The surface this binder covers on the flagellar protein FliT, from Alcaligenaceae, is a long, mostly helical stretch of hydrophobic side chains interspersed with arginines. The binder, an 82-residue minibinder, lays its second helix along it. All structures and changes in binding described here are computed, not measured.

Target: MNTSVLGHYETIARISHRMLDEAQAKRWDQVLSLGEQYRQAVEVLRNQGVLSDNDREARRALISGILDDDARIRALIFPELERLGTLIGDLRHQRNVLQSYCKQSGHP

Starting design: QEMSEEELEEALEEIEEQFEERGIIESEEDDDDDTDEGILIRREIILLKALLILMKEAAIFEKELDDIEFGSSDKKKKKKKQ

Here is the predicted structure of the unmutated complex.
Amino acid sequence: MNTSVLGHYETIARISHRMLDEAQAKRWDQVLSLGEQYRQAVEVLRNQGVLSDNDREARRALISGILDDDARIRALIFPELERLGTLIGDLRHQRNVLQSYCKQSGHP
Amino acid sequence: QEMSEEELEEALEEIEEQFEERGIIESEEDDDDDTDEGILIRREIILLKALLILMKEAAIFEKELDDIEFGSSDKKKKKKKQ
Repeated sequence: MNTSVLGHYETIARISHRMLDEAQAKRWDQVLSLGEQYRQAVEVLRNQGVLSDNDREARRALISGILDDDARIRALIFPELERLGTLIGDLRHQRNVLQSYCKQSGHP
Repeated sequence: QEMSEEELEEALEEIEEQFEERGIIESEEDDDDDTDEGILIRREIILLKALLILMKEAAIFEKELDDIEFGSSDKKKKKKKQ
């Protein structure tokens, strides 16, 4: 039984679940900070050589949980990105309207 | 069409460069209302960075899960062509 490889997956799963918790709380700075830890943990896994020989069932369960967390985090991120895009566009529109008023009142 | 990782990365770099050039990114006063464009763009950058990380790292797990599932069950699914 190779627990060192499985332990890496367990660490990654723990980080992804914390990212989901923070995304649900809309603490986006924390989501990014944990994302950096997530990337580092996956890089360790890349250097170890990921194999599908032993602990297949346990690895499948952990990978499925990681991907489920990933899907749920993305589902929270995409609506927020859409909302931000709308708000940014509204602010720029307001600026253009104000600028138009200032131009008309100031010119002969 | 879906954004590639490379396209997302390039878009993020452009947004960050414009944001930094205007001096928006170094301002840490985000206790304003939700009307400050700089605060909104900063949050957009944070979300895009997080999304990029998730996309890059998920690809490895998707490939590995597919390898576990299809490498093992391909023999059984040969009989279900129709």

Each variant is built on the best design so far, the incumbent, and compared with it. Changes are always in the binder, and the partners they touch belong to the target.

Per the model, K56Q with I60Y probably leaves recognition of the target intact. Binder K56 has no steady partner, and glutamine only grazes target R39 and R46. Tyrosine at 60 keeps target R46 and extends to V42 and L45, but the broader contact brings no evident benefit.

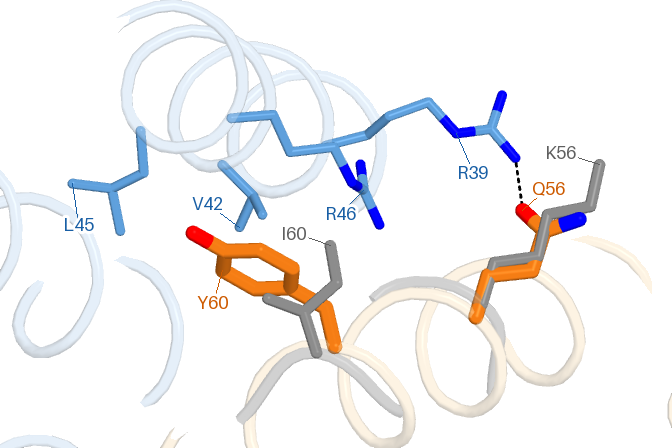
K56Q and I60Y near target R39, V42, L45 and R46, with old side chains gray, new ones orange and target residues blue. Dashes in these pictures mark polar contacts in a single prediction; the text goes by what most predictions agree on, which may be fewer bonds.

The flag on R22E with M55W is a possible no-op for affinity. Glutamate in the first helix removes a positive charge near target R92 but finds no steady partner. Tryptophan at 55 gives up methionine's contact with target R74. Relief and loss may cancel, or both may be minor.

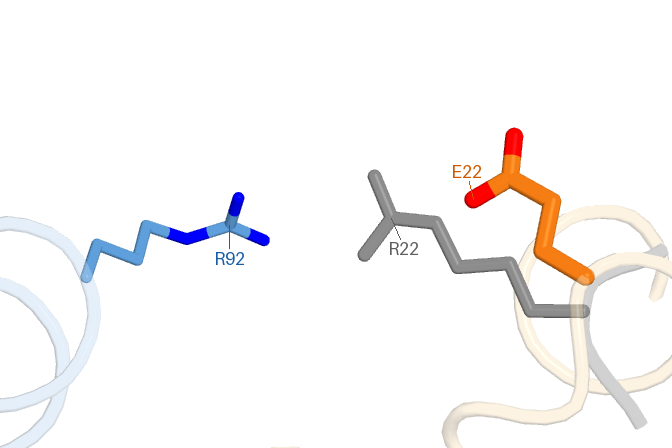
R22E beside target R92.

In the A50L and E62R variant, the modelled interaction is preserved. Alanine touches target L32, while leucine also reaches W28, V31 and I77. Arginine at 62 keeps target L67 but brings like charge near R74, and binder L51 and L54 lose contacts, possibly offsetting the extra packing.

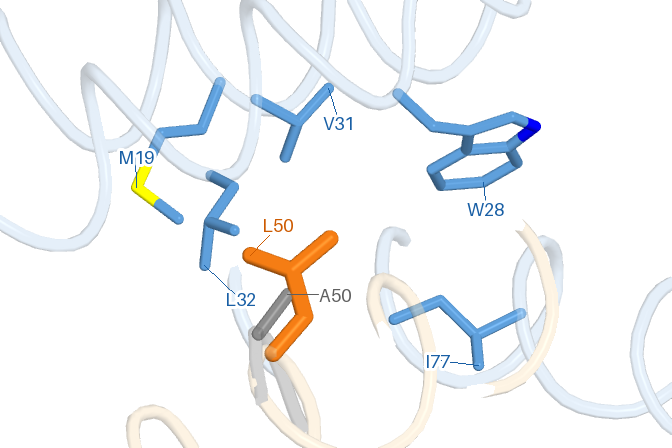
A50L among target W28, V31, L32 and I77.

For the I41L and E44M variant, we'd expect stronger binding than the incumbent's. Position 41 rests on target I88 either way. Glutamate at 44 only brushes target L81, L84 and I88, whereas methionine settles against L81 and L84. Replacing a charge with a flexible nonpolar chain plausibly suits this greasy patch, though neither change is tested alone. Binder Q18 also gains a hydrogen bond to target R92, and binder R22 no longer sits near that arginine. This variant becomes the incumbent.

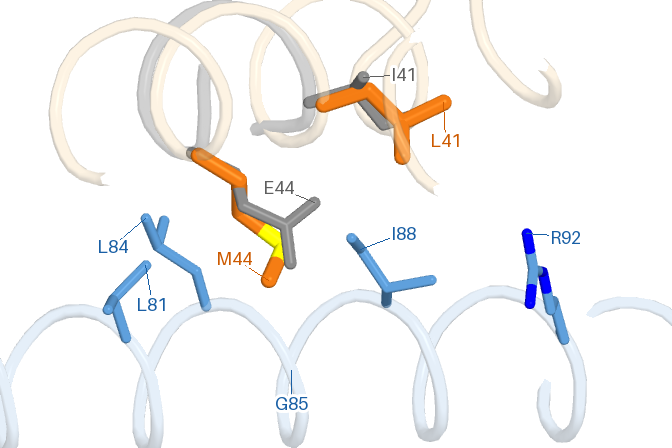
I41L and E44M by target L81, L84, I88 and R92.

In our computational screen, E62L with E64M is predicted to leave binding unchanged. Position 62 keeps target L67. Methionine at 64 trades a hydrogen bond to target Y9 and a salt bridge with R59 for nonpolar contact with Y9 and L45, apparently an even exchange.

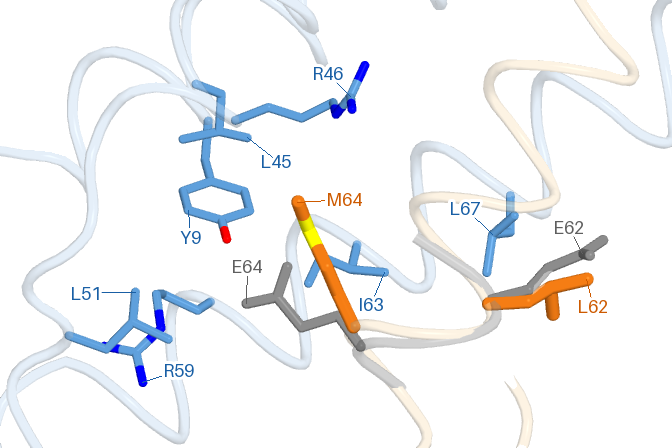
E62L and E64M near target Y9, L45, R59 and L67.

I46P with D67N is computed to give weaker binding. Proline keeps target W28 and L32 but loses D29, and binder A50 slips off L32. Position 67 has no steady partner either way. Proline lacks the backbone NH that a helix needs for hydrogen bonding, making it the likelier cause.

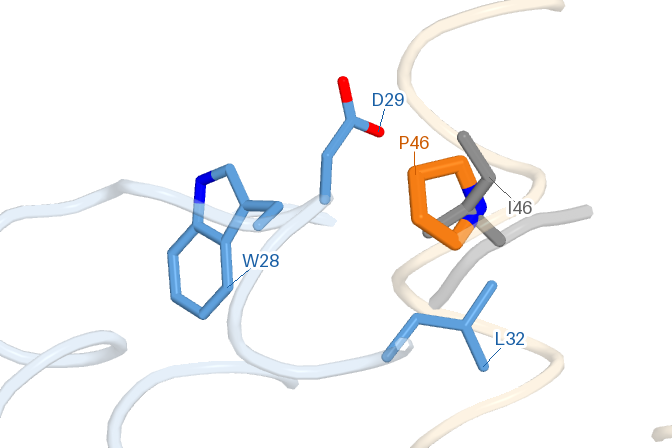
I46P against target W28, D29 and L32.

Per the model, R43Y with L51Y probably keeps recognition intact. Position 43 moves from target L84 to W28 and sheds a like-charge encounter with R83. Tyrosine at 51 retains target R74 and I77 but loses F78. The rings seem to rearrange contacts without improving them.

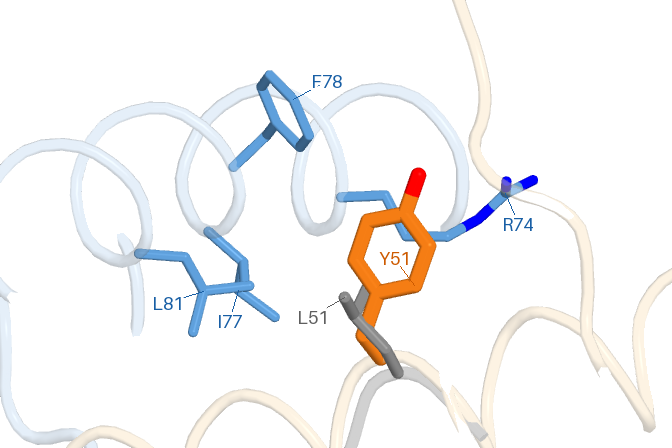
L51Y beside target R74, I77 and F78.

I53L with L65F is flagged as a possible no-op for affinity. Leucine at 53 adds target E36 to G35 and R39, and phenylalanine at 65 adds S64 and L67 to R60 and I63. Meanwhile binder L40 and A50 lose hydrophobic contacts, so local gains may be paid for elsewhere.

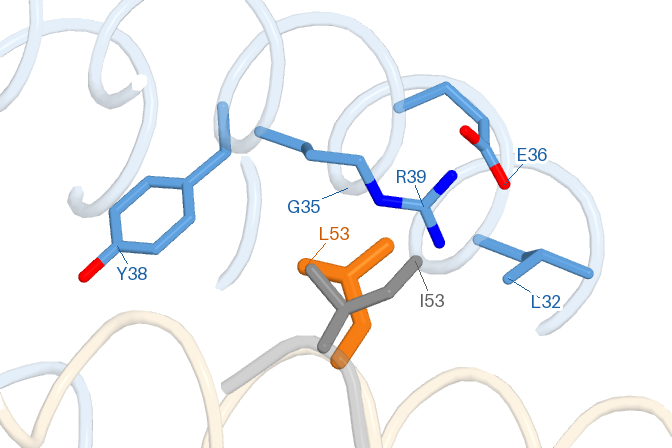
I53L near target G35, E36 and R39.

In the D34A and F61L variant, the predicted interaction is strengthened. Position 34 has no steady partner before or after, though alanine favors a helix and removes a charge. Phenylalanine at 61 touches target Y9, I12, V42, L45, I63, I66 and L67; leucine keeps only V42 and L67.

Binder L54, however, gains target Y38, D70 and R74, while binder E57 loses its salt bridge with R46. Perhaps the smaller side chain lets the helix seat better, but the two changes share the credit. A long list of neighbors need not mean a good fit. This variant is the new incumbent.

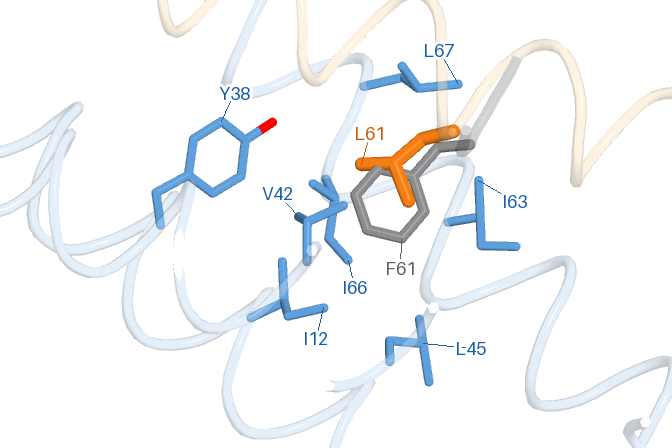
F61L among target I12, V42, L45, I63, I66 and L67.

For I60Y with I68L, we'd expect binding on par with the incumbent's. Tyrosine keeps isoleucine's partners, target V42 and R46. Leucine at 68 adds target R59 and a backbone hydrogen bond to R56, and the salt bridge from binder E57 to R46 returns, all without a clear advantage.

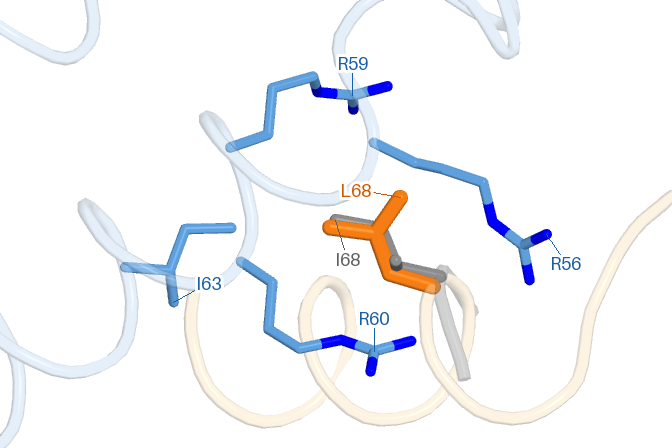
I68L by target R56, R59 and R60.

Our screen predicts that Q18N with L65F weakens binding. The shorter asparagine loses glutamine's hydrogen bond to target R92. Phenylalanine keeps target R60 and I63, while binder I53 loses E36. Since L65F was tolerated earlier, in a different background, suspicion falls on the lost hydrogen bond.

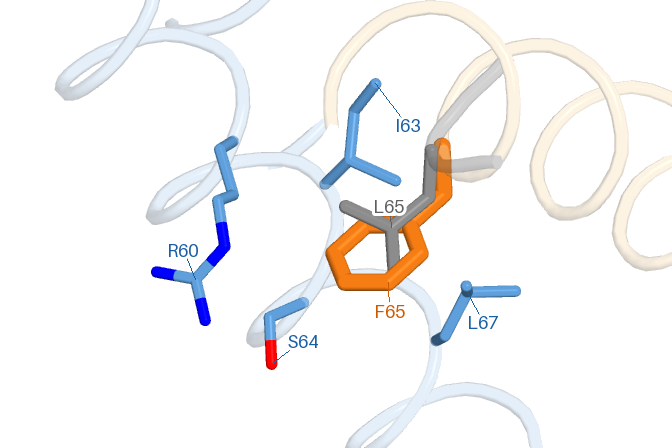
L65F near target R60 and I63.

Computed binding is unaltered for L65K with E69T. Lysine keeps leucine's contacts with target R60 and I63, presumably through its hydrocarbon stem. Threonine at 69 lets go of target R60, suggesting that this end of the interface is forgiving.

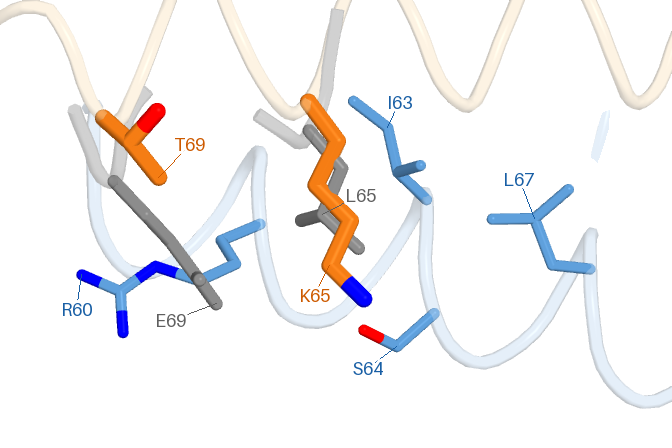
L65K and E69T near target R60 and I63.

According to the model, L47T with I68L probably preserves recognition. The smaller threonine holds target I77 and L81 but releases W28 and E80. Leucine at 68 again makes a backbone hydrogen bond to target R56. Position 47 apparently can spare some bulk.

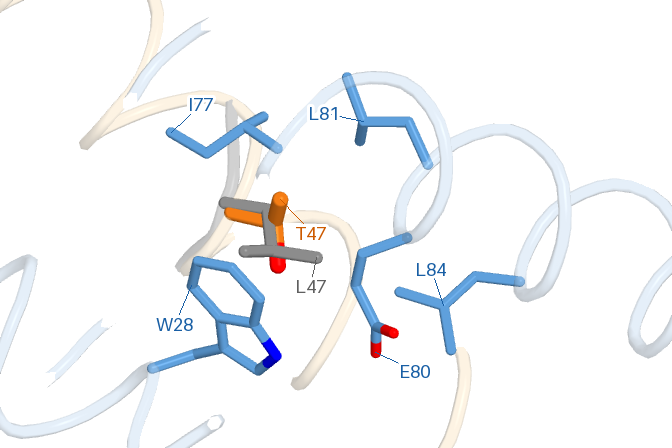
L47T among target W28, I77, E80 and L81.

The flag on Q1E with D36E is a possible lack of effect on affinity. The previously unengaged N-terminal residue now skims target F78, and the longer acid at 36 rests against L91, which aspartate only grazes. Neither offers the nonpolar surface such partners usually prefer.

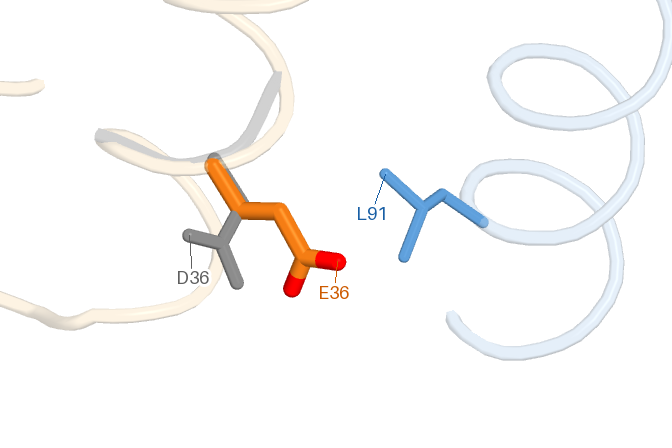
D36E beside target L91.

With A58G and S72P, the modelled interaction is maintained. Alanine lightly touches target Y38, L67, D70 and R74, and glycine keeps all but R74. Position 72 has no steady partner either way, so this proline may be tolerated because it lies beyond the binding stretch.

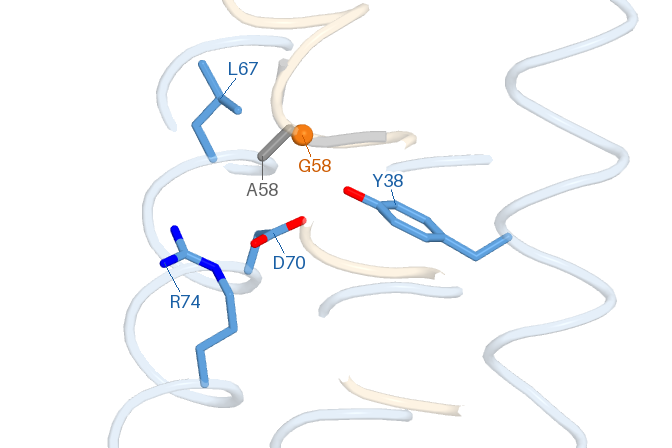
A58G near target Y38, L67, D70 and R74.

For Q1E with E57F, we'd expect weaker binding than the incumbent's. Position 1 has no steady partner, and Q1E was tolerated before. Phenylalanine keeps glutamate's neighbors, target Y38, R39 and V42, but removes a negative charge beside an arginine. Binder L54 also loses target Y38, and binder E64 loses I63 and its hydrogen bond to Y9. The ring may disturb the helix's seating, outweighing a new salt bridge from binder E2 to target R74.

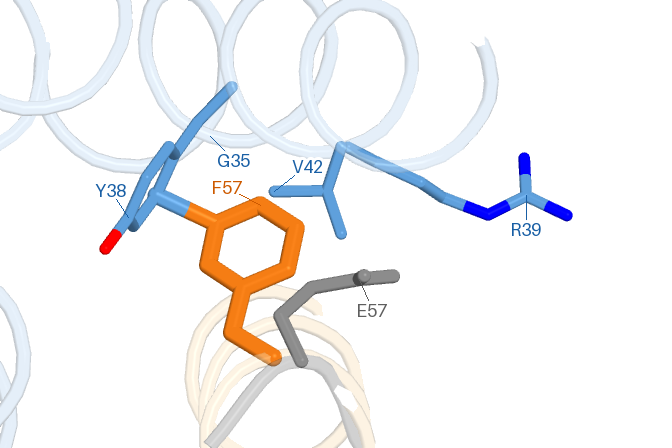
E57F against target Y38, R39 and V42.

The screen predicts unchanged binding for L40I with S72R. Isoleucine keeps target I88 and swaps L87 for L84, staying on the same hydrophobic patch. Position 72 still has no steady partner.

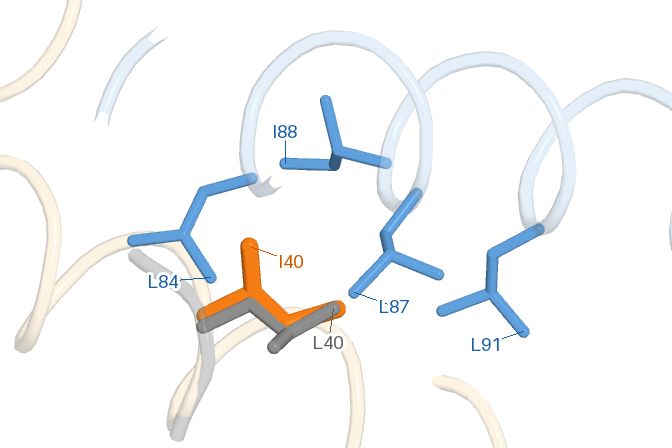
L40I among target L84, L87 and I88.

For L47K with E64L, the computation gives weaker binding. Lysine forms a salt bridge with target E80 but abandons I77 and L81, which threonine retained. Leucine at 64 exchanges target Y9 and I63 for L45, though methionine earlier lost the Y9 hydrogen bond without evident cost. Binder Q18 and E37 also lose their polar bonds to target R92. A charge in the hydrophobic patch is a plausible cause, but it is not isolated.

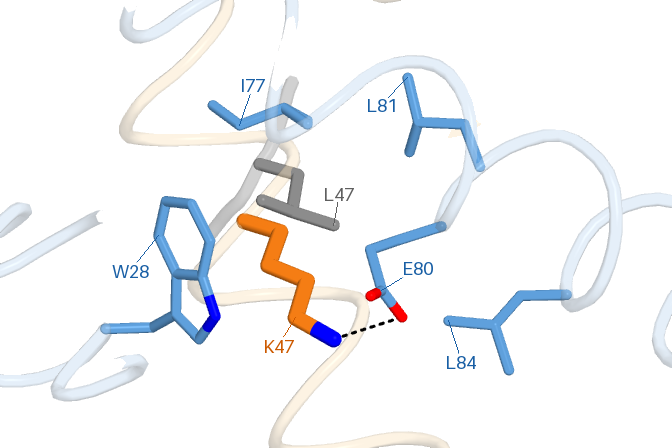
L47K among target W28, I77, E80 and L81.

The best design overall carries D34A, I41L, E44M and F61L. It is predicted to bind better than the start, with a confidently modelled interface.

Final design: QEMSEEELEEALEEIEEQFEERGIIESEEDDDDATDEGILLRRMIILLKALLILMKEAAILEKELDDIEFGSSDKKKKKKKQ

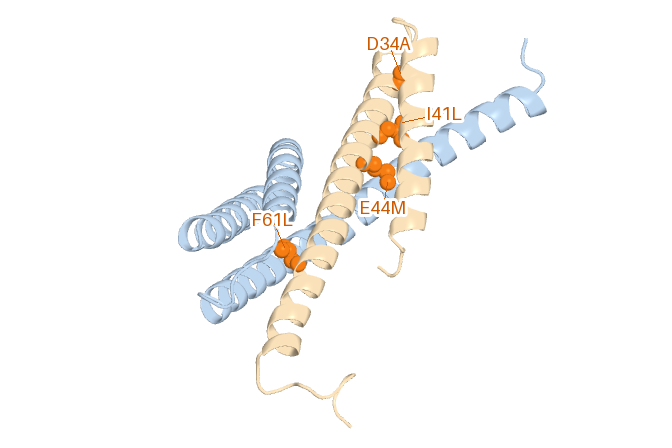
The final complex, target pale blue and binder pale orange, with side chains that differ from the start as orange spheres.

The predictions favor an unbroken helix with a mainly nonpolar face. Binder positions 40, 41 and 44 cover target L84, L87 and I88 with aliphatic chains and methionine. I46, L47 and L51 cover target W28, L32, I77, F78 and L81. L54 lies against target M19, Y38 and I73, and a modest leucine at 61 suffices for V42 and L67.

Around this core, the predictions favor polar partners for the target's arginines: glutamine at 18 and glutamate at 37 for R92, and glutamate at 57 beside R39. Binder positions 60, 62, 65 and 68 accept substitutions with little predicted reward. Judging from paired changes, the things to avoid are proline within the binding stretch, lysine at 47, a shorter side chain at 18 and a bulky ring at 57.